# Shaping a minibinder for a phytanoyl-CoA dioxygenase family protein

The starting design is a 69-residue minibinder that rests two helices and a strand against its target, a phytanoyl-CoA dioxygenase family protein from Alphaproteobacteria.

Target: MQFSRDGATSHQKNWGAFFVAFPSAHEWNVPCQGWHIDANYTSSLWPTCGVKTFALLGDVVPRGGGTQILNGSHRLVHRWFQTHPPPAGAKSSDMRQLLQSHPYIGDLHRAGEPEKRVARFIHRAEEVDGIPLQVIEMTGAAGDVFVLHPLVLHVAAPNKATEPRFLLSGGITTDLWGWGP

Starting design: MSVREILLSLALRLAGKRPASLEVESEDRTVNIDLSEDSESSDARIDELFRALASGDVDSLYRFRPVRS

In silico complex, binder last:
């Protein structure tokens, strides 16, 4: 059973939420659904008031269910919302729709052959408006902690390994750092 | 509680032992933060990395790997 938490405002800052990705029969791919940021965008998220964390509770081999992230996307998201601001009262679904209206992010959400999507999005960095964009897979050893800019787009990916992948997903806010007001 | 203390708490819980250092990997380089220096300098280095990440100027992510002595 694969768990995915779609929470832009998770408040489990020190411990995170627990996620399991069980081995899957699905072909490994760059998913065309589920790409998201965990926070609702506001103009006050640049520079950010915190960071997103993913902790590996076990080894994660390539294609072993590691979360995929769109490297560089925090800059793209910020720029897109600066020129296409969400309307007052916008919900998470509205934010996702607005992000998907960006041509590159739109292409990321368009279904296609897995091999062609992997070639485009993982094996190639594509420069969009001066921003190098590339999907990378979070692989590594048990005990690794990935710390991300909170506007980085990410998605759960299929686990083609033989063992379940265990992940803690959380965040550290600037109220813990004393950065903000 | 400082950012360093939060990271150490996560590392201790995941690794079960206090690490001697943290290996921090970005897209193009790897640096080590020596935790045996129980000092303000390791806190300042971690804070600097987090502020750099939070600025959004360069890196999307860091991988922090605890390294045992």
């Amino acid at each position: 059973m694969q768990f995915s938490r779609d929470g832009a405002t998770s408040h489990q800052k020190n411990w995170g939420a627990f996620f399991v990705a069980f081995p899957s029969a699905h072909e490994w791919n760059v998913p065309c659904q589920g790409w998201h940021i965990d926070a609702n965008y506001t103009s006050s998220l640049w520079p950010t008031c915190g960071v997103k964390t993913f902790a590996l509770l076990g080894d994660v081999v390539p294609r072993g269910g590691g979360t995929q992230i769109l490297n560089g996307s925090h800059r793209l998201v910020h720029r897109w919302f600066q020129t296409h601001p969400p309307p007052a009262g916008a919900k998470s679904s509205d934010m996702r729709q607005l992000l998907q209206s960006h041509p590159y992010i739109g292409d990321l959400h368009r279904a296609g052959e897995p091999e062609k999507r992997v070639a485009r999005f993982i094996h190639r960095a594509e420069e969009v408006d001066g921003i190098p964009l590339q999907v990378i897979e979070m692989t590594g050893a048990a005990g690794d902690v990935f710390v991300l800019h909170p506007l980085v787009l990410h998605v759960a990916a299929p686990n083609k390994a033989t063992e379940p992948r265990f992940l803690l997903s959380g965040g550290i806010t600037t109220d813990l750092w004393g950065w903000g007001p | 509680m400082s950012v360093r203390e939060i990271l150490l708490s996560l590392a201790l819980r995941l690794a079960g032992k206090r690490p001697a250092s943290l290996e921090v990997e970005s897209e193009d380089r790897t640096v080590n933060i020596d935790l045996s220096e129980d000092s303000e300098s390791s806190d300042a280095r971690i804070d600097e990395l987090f502020r750099a990440l939070a600025s959004g100027d360069v890196d999307s992510l860091y991988r922090f790997r605890p390294v045992r002595s």

Binder strand 3 pairs with the target's backbone at Val145 and Val147, and the preceding loop hydrogen-bonds to target Asn71 and His74. Helices 1 and 2 cover a nonpolar surface including target Trp15, Val51 and Ile172.

Every structure and binding outcome here is computed, not measured. Each candidate is compared with the parent, the best design so far. Residues belong to the binder unless marked as the target's.

## 1. A54S

Ala54, in helix 2, touches target Trp179 and shares a backbone hydrogen bond with target Thr48. Should you prioritize A54S?

No, predicted binding falls. Serine lies against target Thr48 and Trp177 without that bond. Its hydroxyl may suit these largely nonpolar surroundings poorly.

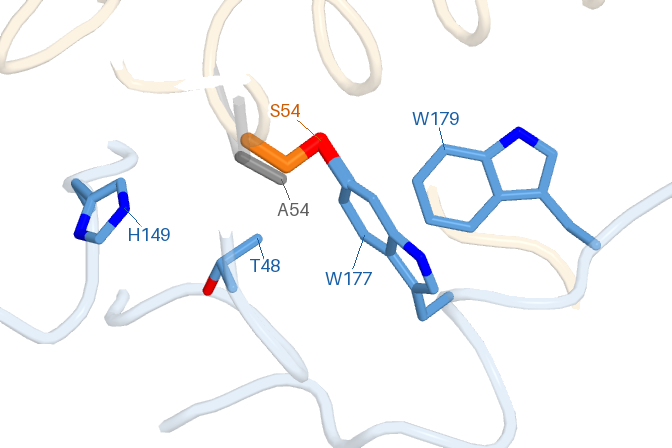
A54S with target Thr48, Trp177 and Trp179, showing the old side chain in gray, the new in orange and target residues in blue. These views use one predicted model apiece and draw its polar contacts as dashes; some don't hold up in repeat predictions, and the text doesn't count them.

## 2. L10Q

Leu10, in helix 1, has no steady target contact. Is L10Q an upgrade or a downgrade?

Neither: it is predicted to be a sideways move, and the parent stays. Glutamine only grazes target Gln12, Ala55, Val145 and Leu168, probably too lightly to matter.

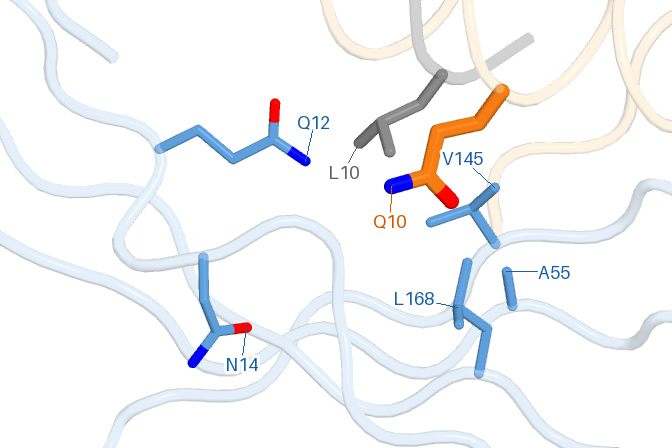
L10Q with target Gln12, Ala55, Val145 and Leu168.

## 3. R65S

Arg65, in strand 3, lies against target Asp144 and forms a salt bridge with it. Is R65S favourable or unfavourable?

Strongly unfavourable in the prediction. The candidate cannot be placed reliably on the target, suggesting that the charge pair helps anchor the strand.

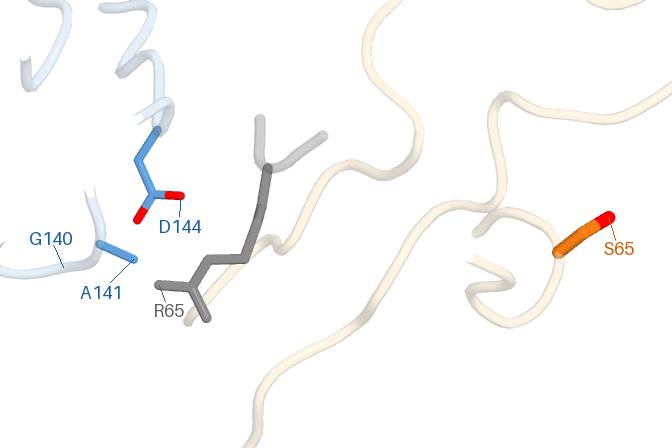
R65S laid onto the parent's pose, with target Gly140, Ala141 and Asp144.

## 4. R65N

The parent still pairs Arg65 with target Asp144. Is R65N going to bind worse?

Yes, it is predicted to bind far worse, again without a dependable placement. Asparagine, like serine, is polar but lacks the charge and reach this site seems to need.

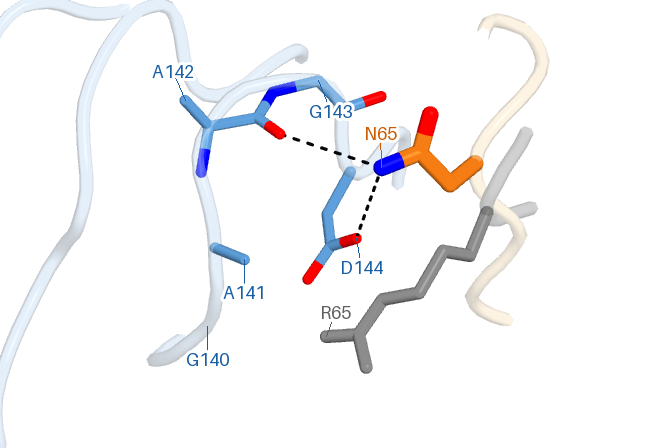
R65N beside target Gly140 through Asp144.

## 5. I6Q and D57K

Ile6, in helix 1, rests on target Ile172, while loop residue Asp57 skims target Arg75. What do I6Q and D57K together mean for binding?

Predicted binding is enhanced, and this becomes the parent. Gln6 keeps the contact and adds a hydrogen bond to the backbone of target Thr173; Lys57 still only skims target Arg75. Leu7 and Leu10 also gain contacts. The new bond plausibly helps, but neither mutation is tested alone.

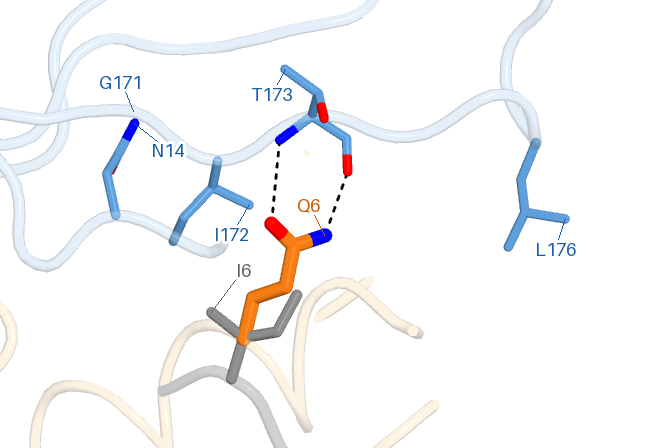
I6Q with target Ile172 and Thr173.

## 6. R51E, L61N and R65L

Arg51, in helix 2, touches target Trp177. In strand 3, Leu61 meets target Phe146 and Leu148, and Arg65 pairs with target Asp144. Does the combination of R51E, L61N and R65L deserve priority?

No, expected binding drops sharply, and no reliable complex emerges. Losing Arg65 could suffice, so the other mutations cannot be judged.

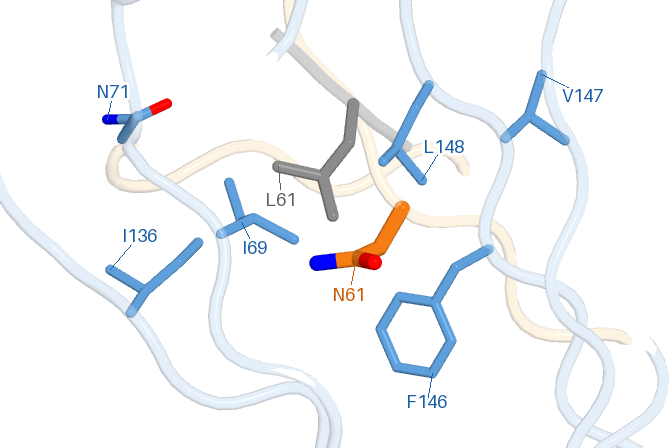
L61N laid onto the parent's pose, with target Phe146 and Leu148.

## 7. R13F

Arg13, in helix 1, brushes target Asn14 and Trp15. Is R13F a step up or down?

A predicted step up, and it is carried forward. Phe13 settles against target Trp15, Phe18 and Leu168. Ser9 and Leu10 also reach target Trp15, although Glu27 loses its hydrogen bond to target Asn71. This nonpolar patch probably prefers an uncharged neighbour.

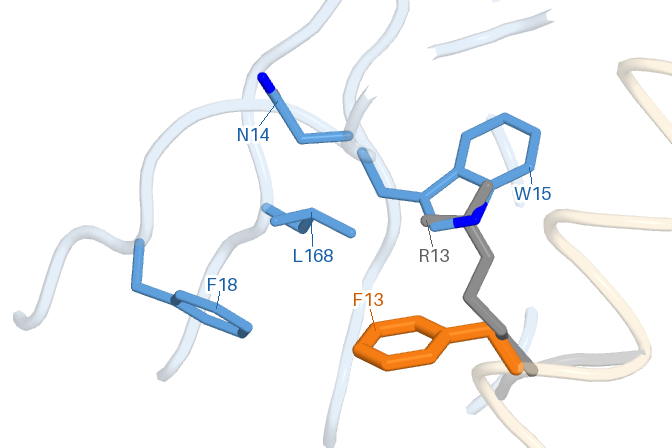
R13F with target Trp15, Phe18 and Leu168.

## 8. V3I, L14A and A54L

In helix 1, Val3 touches target Ile172, and Leu14 meets target Ala55, Leu57 and Gly143. Ala54 contacts target Thr48, Trp177 and Trp179. Are V3I, L14A and A54L favourable together?

Yes, the prediction is favourable, and all three join the parent. Ile3 extends to target Thr174 and Leu176, Ala14 keeps only target Gly143, and Leu54 fits against target Val51 and Pro150. Leu10 and Phe13 gain contacts too. Better nonpolar packing is a likely reason, though no single mutation can take the credit.

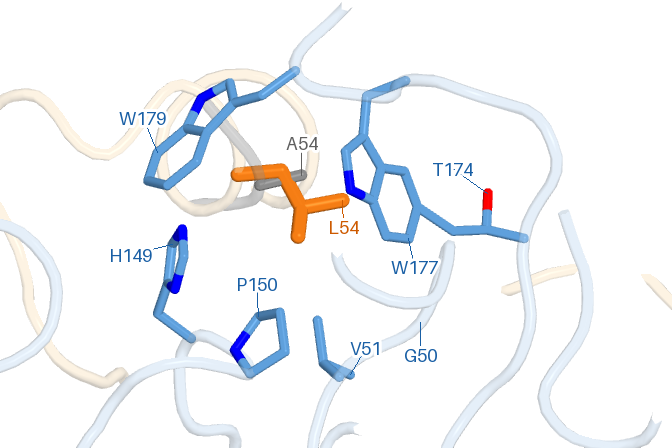
A54L with target Val51, Pro150, Trp177 and Trp179.

## 9. S9A, L53N and D59S

Ser9, in helix 1, has no steady contact; Leu53, in helix 2, rests on target Val147 and His149; and loop residue Asp59 hydrogen-bonds through its backbone to target His74. Will S9A, L53N and D59S make binding worse?

Yes, modelled binding is worse. Ala9 gains target Trp15 and Asn53 bonds to the backbone of target His149, but the contact with target Val147 and the bond from position 59 disappear. These losses may outweigh the gains.

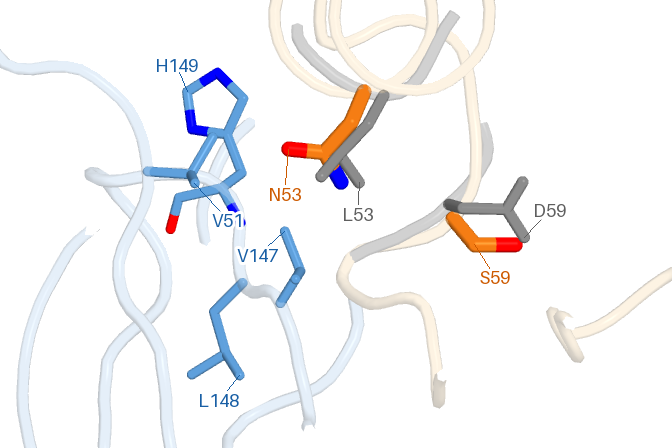
L53N and D59S, with target Val147 and His149.

## 10. L61Y

Leu61 sits against target Phe146 and Leu148. What is the consequence of L61Y?

Predicted binding is essentially unaltered, so leucine stays. Tyrosine keeps those contacts and adds target Ile69 and Ile136, while Arg51 loses target Leu176. Leucine may already supply the packing that matters.

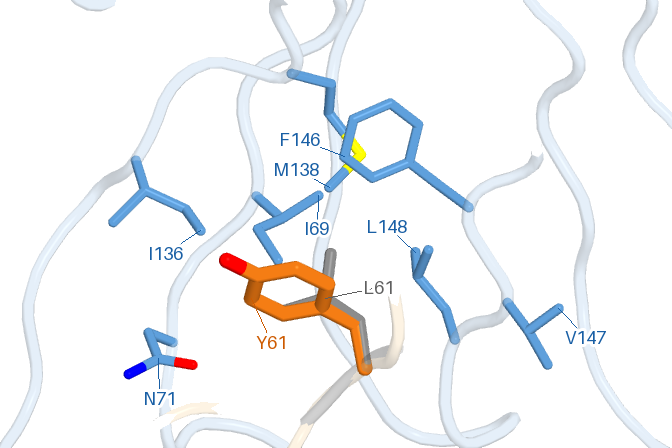
L61Y with target Ile69, Ile136, Phe146 and Leu148.

## 11. G56W, V58P and D59G

In the loop, Gly56 lightly contacts target His74, Arg75, His149 and Trp179. Val58 grazes target His74, to which Asp59's backbone bonds. Should you prioritize G56W, V58P and D59G together?

No, computed binding falls. Trp56 makes extensive contacts, including target His74, His78, Leu151 and Trp179; Pro58 brushes target Arg75; and Gly59 keeps the backbone bond. These contacts do not explain the decline, though rearranging glycine and proline may disturb the loop.

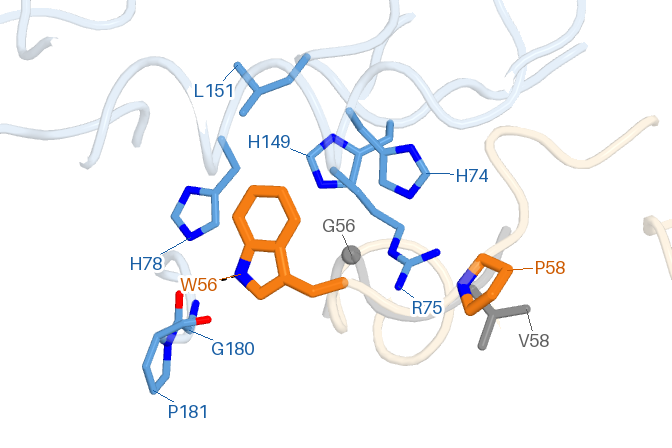
G56W and V58P with target His74, Arg75 and His78.

## 12. A11S, L53F and Y62R

Ala11, in helix 1, skims target Gly143 and Val145. Leu53 meets target Val147 and His149, and Tyr62, in strand 3, pairs backbones with target Val147. Are A11S, L53F and Y62R an upgrade or a downgrade?

A large predicted downgrade. Ser11 still skims target Val145, Arg62 keeps the pairing, and Phe53 adds target Val51 and Leu148, but Phe50 loses target Ile172. The new ring might displace helix 2, though the cause is not isolated.

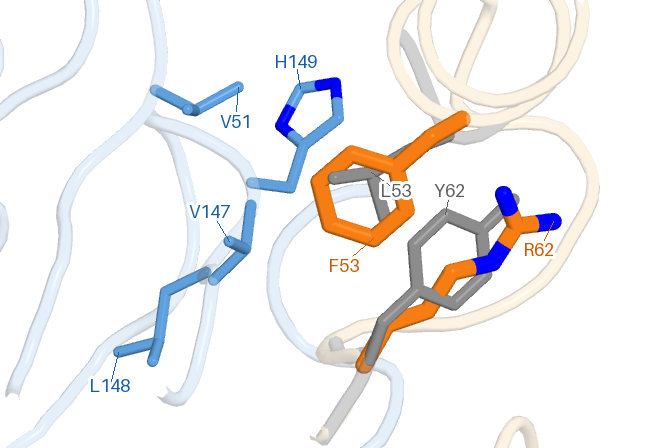
L53F and Y62R with target Val51, Val147, Leu148 and His149.

## 13. F13A

Phe13 now lies against target Trp15, Leu57 and Leu168. Is F13A favourable or unfavourable?

Neither: it looks neutral in the prediction, and Phe13 stays. Alanine retains only target Trp15. The earlier gain from R13F may therefore owe more to removing arginine than to adding a ring, although the parent has changed since.

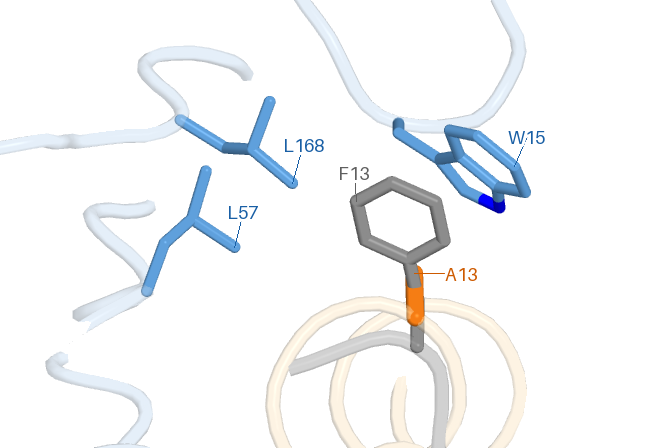
F13A with target Trp15, Leu57 and Leu168.

## 14. S60L, F64V and R65N

Loop residue Ser60 hydrogen-bonds to target Asn71, Gly72, His74 and His149. In strand 3, Phe64 touches target Val147 and pairs backbones with target Val145, while Arg65 bridges to target Asp144. Will the candidate with S60L, F64V and R65N bind worse?

Yes, far worse by prediction. Leu60 merely grazes target Asn71, Val64 keeps only the backbone bond, and Asn65 hardly reaches target Asp144. Arg63 picks up a salt bridge to that aspartate, apparently too little to offset the combined losses.

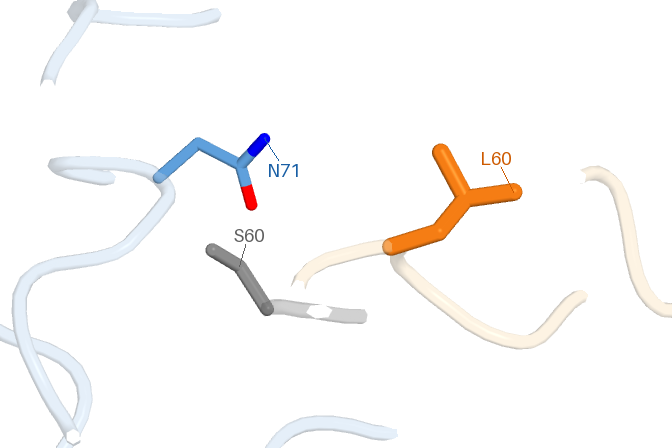
S60L with target Asn71, the parent laid onto the candidate's pose.

## 15. D59N

Asp59 hydrogen-bonds to target His74 through its backbone. What does D59N do to binding?

Expected binding is about the same, and the parent stays. Asn59 keeps the bond, suggesting that the negative charge matters little here.

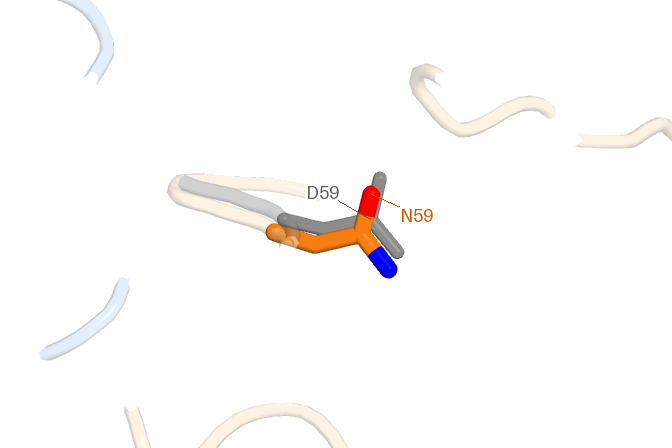
D59N, with no target residue close enough to be drawn.

## 16. A11K and F50E

Ala11 brushes target Gly143 and Val145, and Phe50, in helix 2, rests on target Val51, Val147 and Ile172. Is A11K with F50E worth prioritizing?

No, predicted binding falls steeply, with no trustworthy placement. Burying glutamate against nonpolar residues is a likely cost, but Lys11 may contribute.

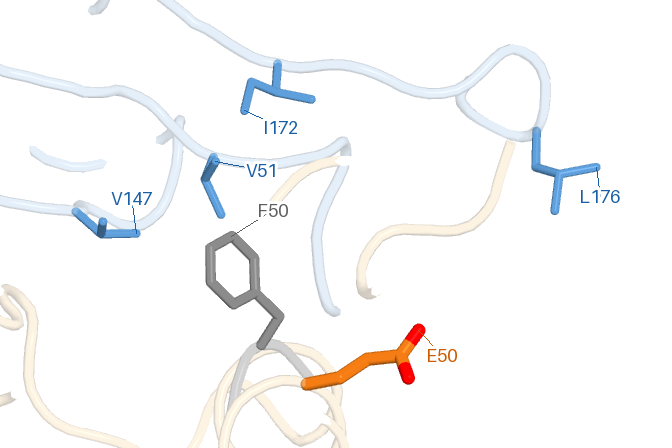
F50E with target Val51, Val147, Ile172 and Leu176.

## What this target wants from a binder

The best design is candidate 8, which carries V3I, I6Q, R13F, L14A, A54L and D57K. Its interface is confidently modelled, and its predicted binding is far better than the starting design's.

Final design: MSIREQLLSLALFAAGKRPASLEVESEDRTVNIDLSEDSESSDARIDELFRALLSGKVDSLYRFRPVRS

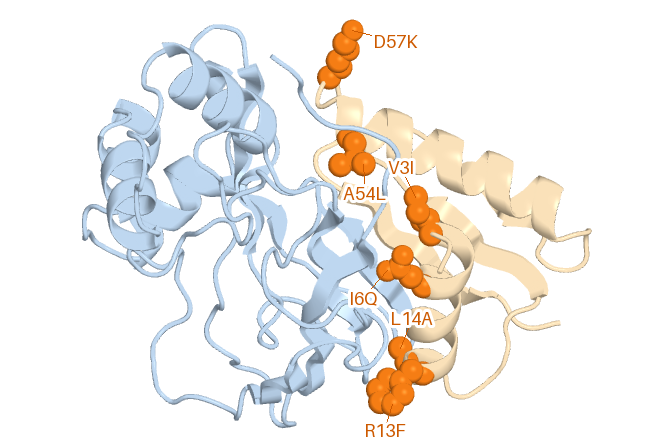
The final complex, with the target pale blue, the binder pale orange and side chains that differ from the start as orange spheres.

The predictions favour a strand paired with target Val145 and Val147, with arginine at position 65 facing target Asp144. That arginine is the clearest single requirement. Keeping small, polar Ser60 and aromatic Phe64 also looks wise, though they change only in combination. Position 61 accepts leucine or tyrosine.

On the helices, the predictions favour nonpolar side chains: Ile3, Phe50, Leu53 and Leu54 cover the surface around target Val51, Val147, Pro150 and Ile172, with Gln6 adding a hydrogen bond alongside. Most of this evidence comes from combined mutations. Beside target Trp15, position 13 does about equally well with phenylalanine or alanine.

The predictions argue against replacing Arg65, keeping arginine at 13 or putting serine at 54. More tentatively, they discourage charge at 50, asparagine or phenylalanine at 53, and wholesale changes to the loop at 56–59, even when these add contacts.